Substitutions in a nanobody designed against a FeoC domain protein

The target was the transcriptional regulator HTH-type FeoC domain-containing protein from Hyphomicrobiales.

Target sequence: MLTLSALKSCLIDRRCASLAELALHFDSSRDAVRQALQQLEAKGSARRKDKSASCRCAGGCGCDEEVWEWCN

Starting nanobody, numbered sequentially along the chain: QVQLQESGGGLVQPGGSLRLSCAASGSISTPWAMGWYRQVPGKERELVATILDTGRSDFADSARGRFTISRGNAKNTVYLQMNNLKPEDTAVYYCWSRLWSSYYDATWGQGTQVTVSS

Co-folded model of the target and the binder:
């Protein structure tokens, strides 16, 4: 179930994940997950990685995938 | 570290079918996610399909309706069934996998060539 708490826990465990992976994991639309990620971003808890800075996620995240990471 | 081995690529005529296989080894954990990217020379890799260990899957718009993806019983093997192939599907297809709790998120295979020529 998609909640801010569950999403936060997922990002903490994974360090980063693509929007596509998170949408599948939570059985939710990409838009719903993006809105939740944006709320975490507003709190300073998550951020969207730049495409050039996503090389640690490159395999699973793809070159043009929307990738988000946990902010300590 | 997980190692990935792809197979099943080749040359087919337009309208034909191919089935790609990928096996993950070297890990004691079942991969959380597996899937396929493809790359045309000179272009960035394009996500084709993703499947989680729950069996949930999704596809790029270009593949939706023509391709299906599945995982083997042990969930460390992934298959991509490609039907009604078009010349635009010509690319190197890369398998990838991700563990749930991995400090490094993904591993890639070396790729398998798919060529669709008229």
């Amino acid at each position: 179930m998609l909640t801010l708490s569950a999403l936060k826990s997922c990002l903490i465990d994974r360090r980063c994940a693509s929007l596509a992976e998170l949408a599948l994991h939570f059985d939710s639309s990409r838009d719903a997950v993006r809105q939740a990620l944006q709320q975490l971003e507003a709190k300073g808890s998550a951020r969207r990685k730049d495409k050039s800075a996503s090389c640690r996620c490159a395999g699973g995240c793809g070159c043009d995938e929307e990738v988000w990471e946990w902010c300590n | 570290q997980v190692q990935l081995q792809e197979s099943g690529g080749g040359l087919v005529q337009p309208g034909g079918s191919l089935r790609l296989s990928c096996a993950a080894s070297g890990s004691i954990s079942t991969p959380w996610a597996m899937g396929w990217y493809r790359q045309v020379p000179g272009k960035e890799r394009e996500l084709v399909a993703t499947i989680l260990d729950t069996g949930r899957s999704d596809f790029a718009d270009s593949a939706r309706g023509r391709f299906t993806i599945s995982r083997g019983n042990a969930k460390n093997t992934v298959y991509l069934q490609m039907n009604n192939l078009k010349p635009e599907d010509t690319a190197v297809y890369y398998c990838w996998s991700r563990l749930w709790s991995s400090y490094y998120d993904a591993t890639w295979g070396q790729g398998t060539q798919v060529t669709v020529s008229s």

All structures and binding outcomes described here were computed, and none was measured.

The first step made four substitutions in the nanobody: T50A and D58E in CDR2, and R98N and S102T in CDR3. The starting design could not be placed reliably on the target, so the old residues had no known partners. Predicted binding was weaker. The variant could not be placed either, leaving no contacts to explain the difference, and the starting design remained the incumbent, the best so far.

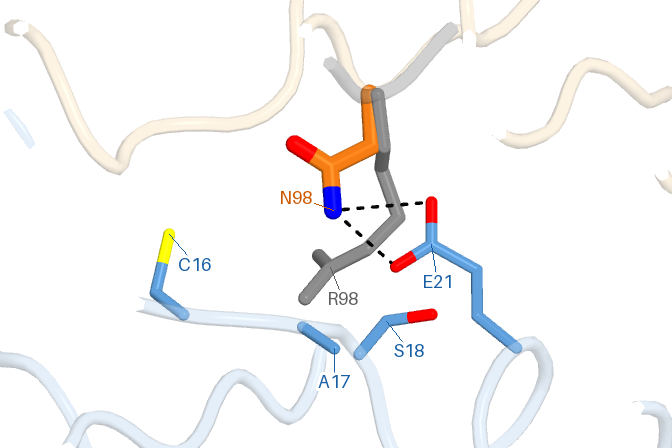
R98N near target C16, A17, S18 and E21, with the designs overlaid and, as in every close-up, the old side chain gray, the new one orange and target residues blue. Throughout, dashed lines are the polar contacts of just the one model drawn; the text goes by what most predictions agree on, which may be fewer bonds.

Next came W32Y in CDR1 and R56T in CDR2, again at positions with no established contacts. The pair was predicted to destabilize the complex and was dropped. Both side chains became smaller and one lost its charge, but with the binding mode still uncertain, neither could be blamed.

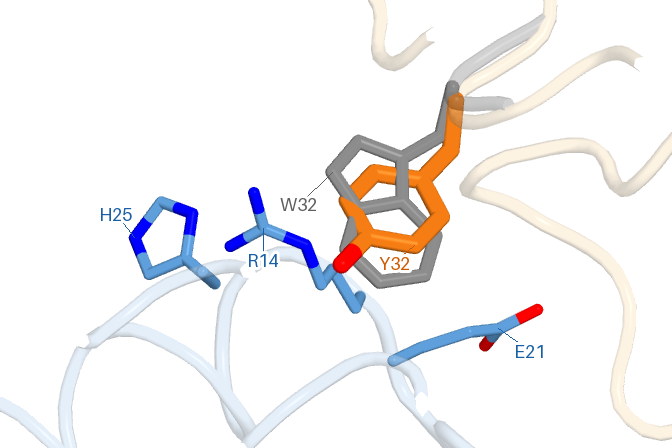
W32Y with target R14, E21 and H25, the two designs overlaid.

The third step combined L52G in CDR2 with W96D, R98W and L99Q in CDR3, none of which had a known partner. Predicted binding weakened, and the incumbent stayed. Three hydrophobic side chains had been removed and one added, though no dependable structure emerged to show which mattered.

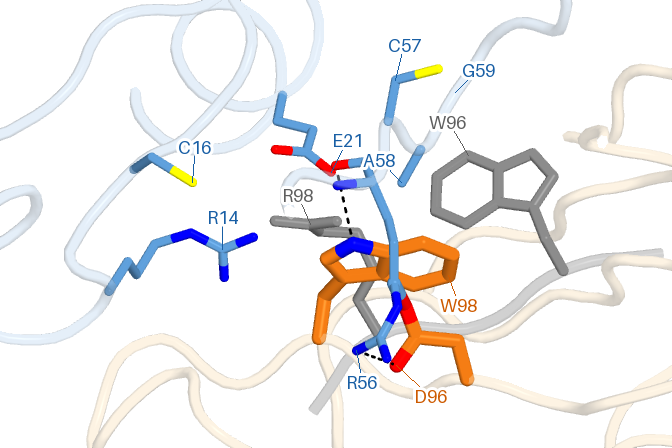
R98W and W96D with target R14, C16, E21, R56, C57, A58 and G59.

L52T and L99Y then replaced two of the nanobody's leucines, whose contacts were still undefined, with hydroxyl-bearing residues. This was predicted to destabilize the complex and was not kept. The variant's placement was too uncertain to suggest a reason.

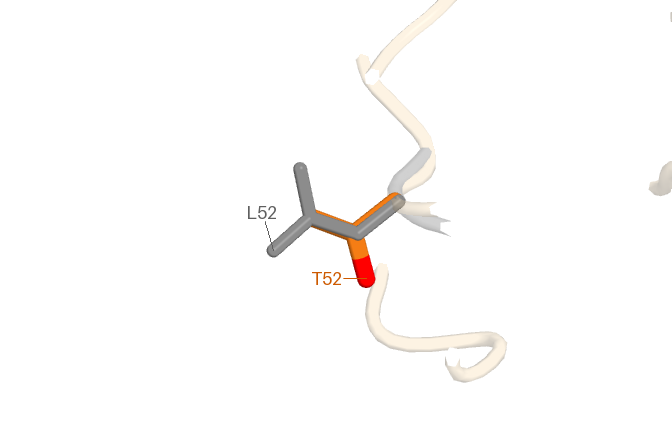
L52T in an overlay of the two designs, with no target residue near enough to draw.

The fifth step changed CDR3 through R98K, S102G, Y103M and D105E, still without known contacts for the old residues. Predicted binding was about the same, so the incumbent stood. The substitutions preserved the loop's charges, and the nanobody still had no settled position on the target.

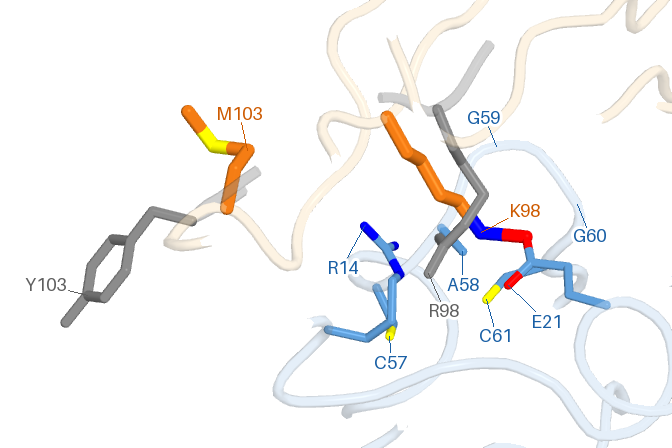
R98K and Y103M with target R14, E21 and C57 through C61.

R98H and Y104T followed, also in CDR3 and also at positions with no defined partners. Predicted binding was far stronger, and this variant became the incumbent. It now had a credible binding mode, in which H98 lay against target A17 and E21 and hydrogen bonded to E21, while T104 only grazed target R15, C16, R56 and C57. A compact ring that can both pack and donate a hydrogen bond plausibly suits this spot beside a glutamate. Positive charge alone seemed insufficient, since arginine and lysine had not settled the complex. H98 was the likelier contributor, although the two substitutions were not separated.

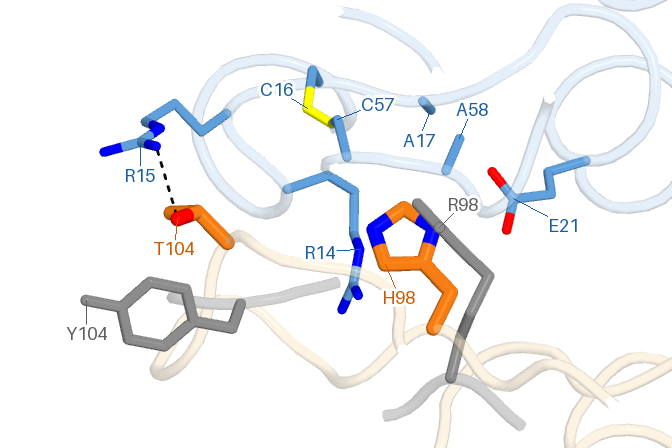
R98H and Y104T with target R14, R15, C16, A17, E21, C57 and A58.

The seventh step paired W32Y with D105Y. The nanobody's W32 had covered target C10, R14, A17, E21 and H25, whereas D105 just brushed target R56. The pair was predicted to destabilize the complex and was discarded. Y32 hydrogen bonded to target R14 and kept contact with E21, but lost the other three partners. Y105 hydrogen bonded to target S18 and E21 and touched C55 and V67. The nanobody also shifted, bringing its Y37 and Y103 against the target. The new contacts may not have compensated for losing tryptophan's broad ring, though the shift complicated that reading.

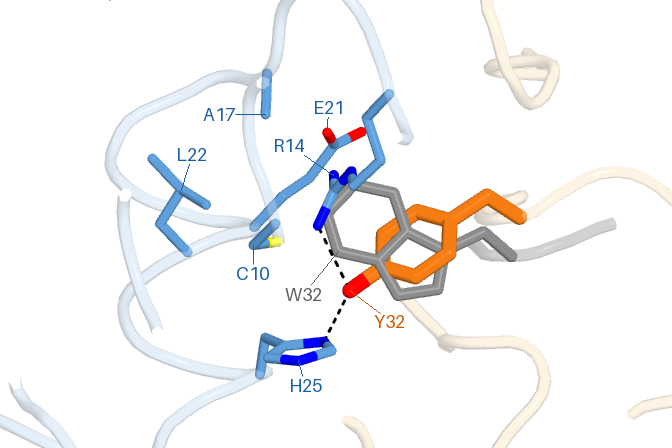
W32Y with target C10, R14, A17, E21, L22 and H25.

S57R and T104A altered two lightly engaged nanobody residues: S57 skimmed target L24, and T104 skimmed target R15, C16, R56 and C57. Predicted binding was much weaker, and the incumbent was retained. The variant no longer had a reliable placement. A long, charged arginine might have been hard to accommodate at 57, but the slight contacts of the old residues did not explain so large a loss.

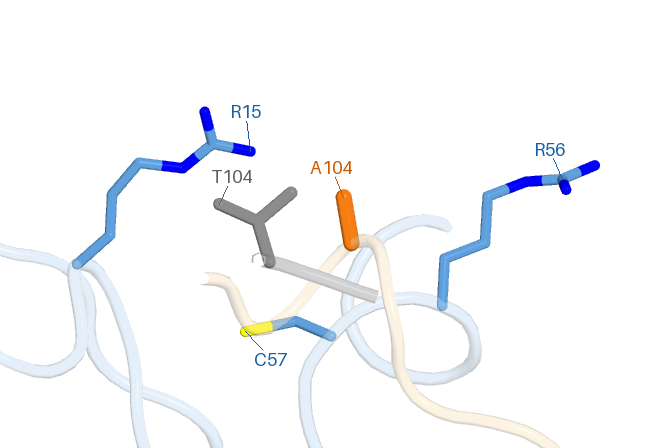
T104A overlaid on the incumbent's complex, with target R15, R56 and C57.

The ninth step made T50H, R56K, T104Y and A106F. In CDR2, T50 had rested on target L24, while the nanobody's R56 touched target L24 and D27 and hydrogen bonded to the L24 backbone. In CDR3, T104 had its marginal contacts, and A106 shared a backbone hydrogen bond with target R56. The set was predicted to stabilize the complex, and all four were carried forward.

H50 reached target A20 as well as L24. K56 stayed against L24, hydrogen bonded to the target's H25 backbone and formed a salt bridge with D27. The restored Y104 met target C16, K49 and E69, hydrogen bonding to the last, and F106 covered target C16 and V67. Framework residues E44, R45 and W108 gained contacts along the target's loop from C57 to D64. More buried nonpolar surface and a complementary charge pair could both have helped, but no single substitution could be credited.

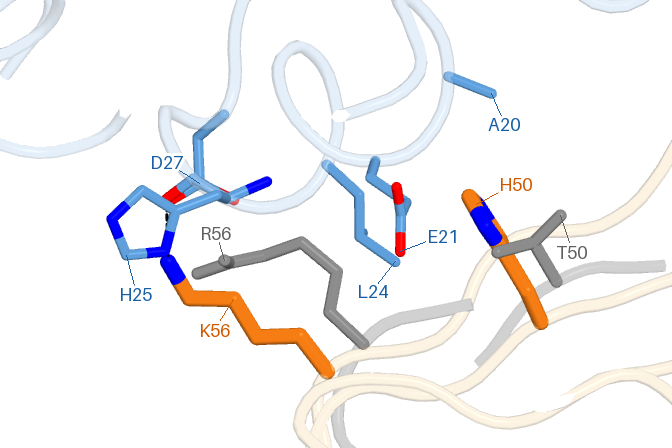
R56K and T50H with target A20, E21, L24, H25 and D27.

S57D and Y104F came next. The nanobody's S57 was at the fringe of target L24, and Y104 lay against target C16, K49 and E69, with a hydrogen bond to E69. Predicted binding was essentially unchanged, and neither was adopted. D57 remained peripheral, and F104 moved to target R56. The nanobody's D105 gained a salt bridge with target K49, while its E44 and W100 lost contacts. These changes may have offset one another, and the tyrosine's hydrogen bond appeared dispensable in this setting.

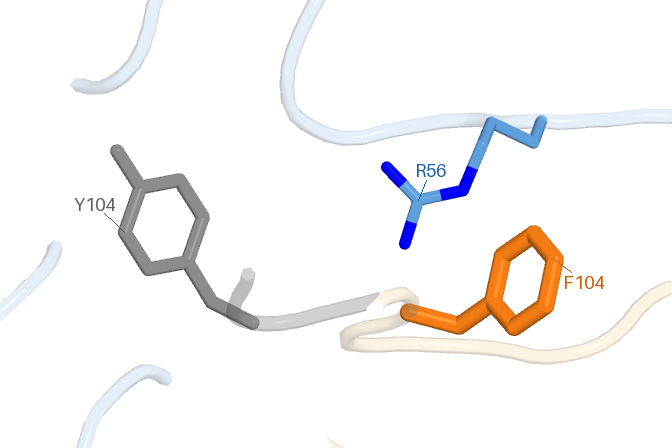
Y104F with target R56, the two designs overlaid.

The eleventh step introduced I28T in CDR1 and L99G in CDR3, where neither old residue touched the target consistently. Together they were predicted to stabilize the complex, giving a new incumbent. T28 stayed out of contact and G99 came just within reach of target R14. The nanobody's Y104 gained contact with target R15, while W100 lost target R14 and W108 lost target C57. These contacts did not account for the gain. Glycine may have let the loop bend more comfortably beside H98, but that was conjecture.

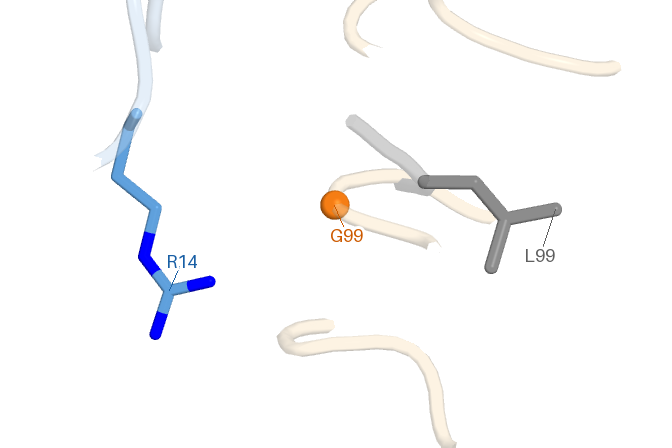
L99G with target R14.

L52I and D58E were two conservative substitutions in CDR2. L52 had sat against target L24 and H25, and D58 against L24. Predicted binding became far weaker, so both were rejected. I52 and E58 kept the same partners, and the nanobody's W108 even regained target C57, so the contacts offered no explanation. Isoleucine's branching near the backbone or glutamate's extra length may have spoiled a close fit.

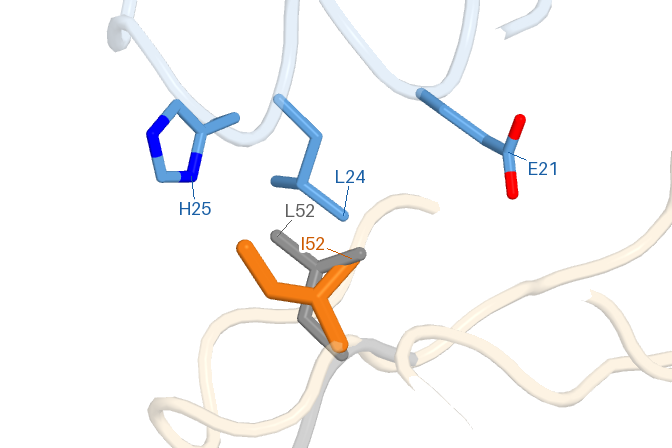
L52I with target E21, L24 and H25.

The thirteenth step made W96D and Y103K in CDR3. W96 had lain against target E21, and Y103 had no lasting contact. The pair was predicted to destabilize the complex greatly and was not kept. D96 formed a salt bridge with target R56 but also put a negative charge close to target E21, while K103 remained unengaged. The nanobody shifted, and its K56, Y104 and F106 lost packing with target D27, R15 and V67, respectively. Replacing an aromatic cover for E21 with a repelling carboxylate was the most plausible cause.

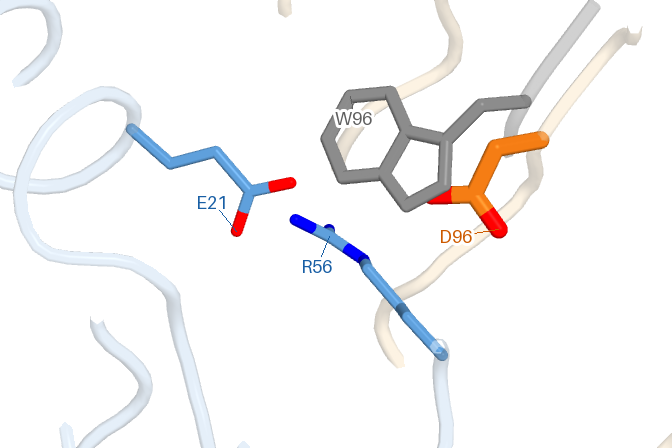
W96D with target E21 and R56.

L52S and D53N returned to CDR2, where L52 contacted target L24 and H25 and D53 had no regular partner. Predicted binding was much weaker, and the incumbent held. The variant could not be positioned with any certainty. Serine would leave much of leucine's nonpolar contact unfilled, a reasonable explanation, though D53N could also have disturbed the loop.

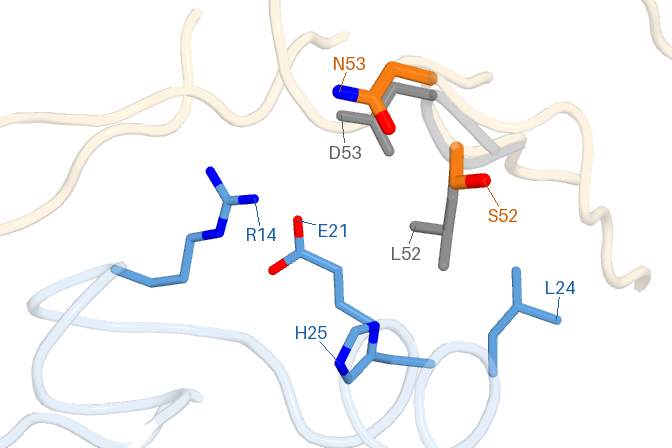
L52S and D53N overlaid on the incumbent's complex, with target R14, E21, L24 and H25.

The fifteenth step tried D53M and W96Y, changing the unengaged D53 and the tryptophan that rested on target E21. Predicted binding stayed about level, and the incumbent was unchanged. M53 made no steady contact. Y96 kept the packing against E21 and added a hydrogen bond to it, and the nanobody's H50 also reached E21. This suggested that either aromatic ring could serve at 96. Tolerance of methionine at 53 also pointed toward L52S as the main problem in the previous step.

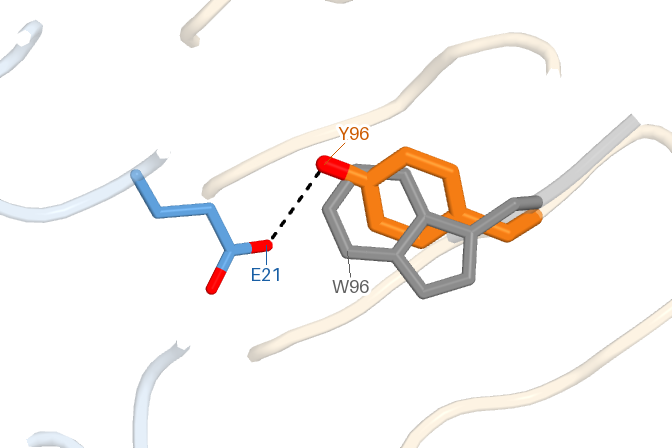
W96Y with target E21.

K56F and Y104F were then made together. The nanobody's K56 had touched target L24, hydrogen bonded to the H25 backbone and formed a salt bridge with D27, while Y104 leaned on target R15. The pair was predicted to destabilize the complex severely and was dropped. No reliable binding mode remained. Y104F had been tolerated alongside S57D in an earlier incumbent, so suspicion fell on K56F, whose ring could reproduce neither of lysine's polar interactions.

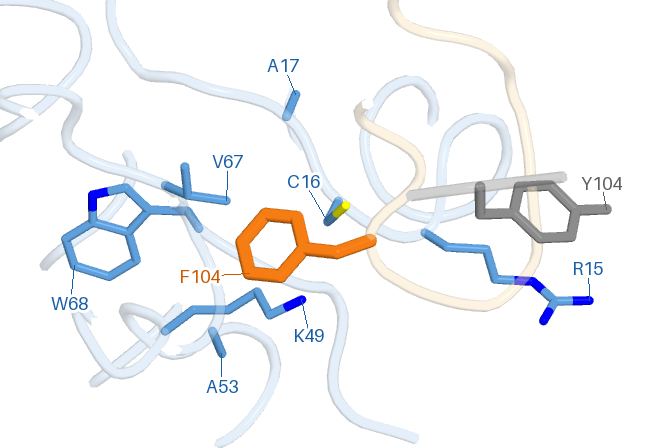
Y104F overlaid on the incumbent's complex, with target R15, C16, A17, K49, A53, V67 and W68.

The seventeenth step combined A33K in CDR1 with L52I, K56M and S57V in CDR2. A33 had touched target E21, L52 had met target L24 and H25, K56 had engaged those two and D27, and S57 had grazed L24. Predicted binding was far weaker, and none was retained. The variant's placement was again unresolved. Losing the salt bridge at 56 and altering the fit at 52 agreed with earlier results, but crowding by lysine at 33 or valine at 57 was also possible.

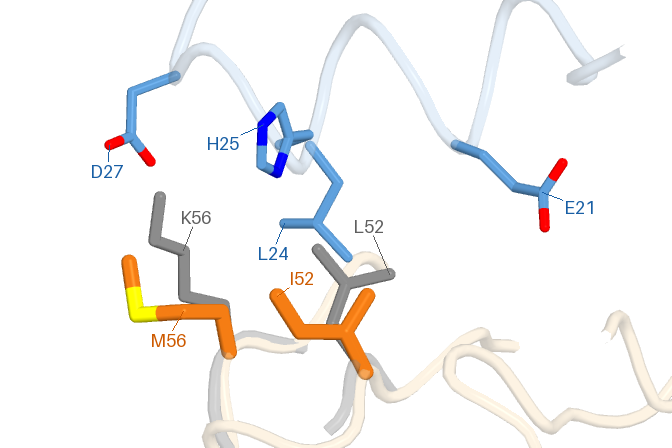
K56M and L52I overlaid on the incumbent's complex, with target E21, L24, H25 and D27.

A33I and F106W enlarged two nonpolar nanobody residues. A33 contacted target E21, and F106 by now spanned target C16, A17, S18, E21 and V67. There was no appreciable change in predicted binding, so the incumbent stayed. I33 still touched E21, while W106 hydrogen bonded to E21 but lost phenylalanine's other partners. The nanobody's W32 gained a hydrogen bond to target H25, its K56 lost the one to that residue's backbone, and its D58 left target L24. The gains and losses seemed to balance.

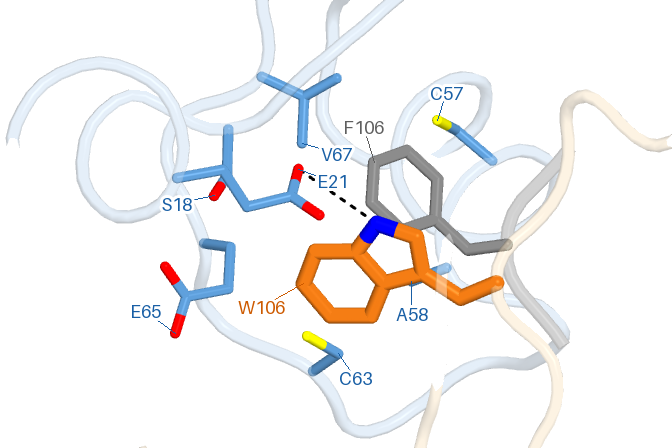
F106W with target S18, E21, C57, A58, C63, E65 and V67.

The best design overall was the one from step eleven, carrying I28T, T50H, R56K, R98H, L99G and A106F, with position 104 back at its original tyrosine. Its predicted binding was far stronger than that of the start, although the modelled interface was only moderately certain.

Final nanobody: QVQLQESGGGLVQPGGSLRLSCAASGSTSTPWAMGWYRQVPGKERELVAHILDTGKSDFADSARGRFTISRGNAKNTVYLQMNNLKPEDTAVYYCWSHGWSSYYDFTWGQGTQVTVSS

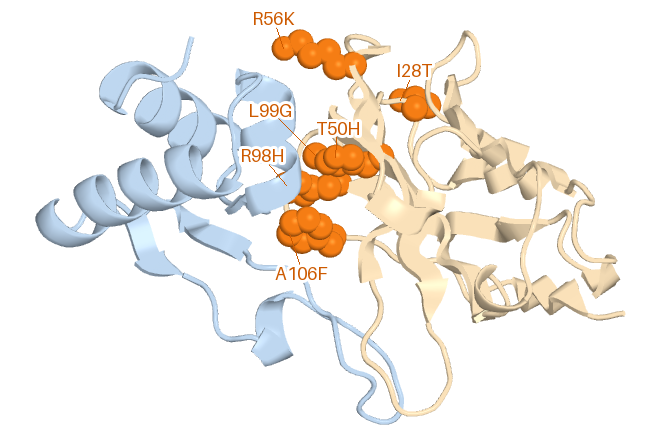
The whole final complex, with the target pale blue, the nanobody pale orange and side chains that differ from the start as orange spheres.

The predictions favored a nanobody that surrounded target E21 and its neighbors with rings: histidine at 98 to hydrogen bond to E21 and the C16 backbone, tryptophan at 32 to spread from C10 to H25, tryptophan or tyrosine at 96, and phenylalanine at 106, where tryptophan was also tolerated. Around target L24 and H25, they favored histidine at 50, leucine at 52, aspartate at 58 and a positive residue at 56, with lysine reaching target D27. At the edges, the nanobody's Y104 met target R15 and its D105 paired with target R56. Framework residues Y37, E44, R45 and W108 held the target's loop from C57 to E65, though they were never varied.

The predictions argued against a negative charge at nanobody position 96, an uncharged residue at 56, shrinking W32, and replacing L52 even with isoleucine. Extra hydrogen bonds did not by themselves ensure stronger predicted binding. Every step changed several residues at once, so these preferences remain inferences about individual positions.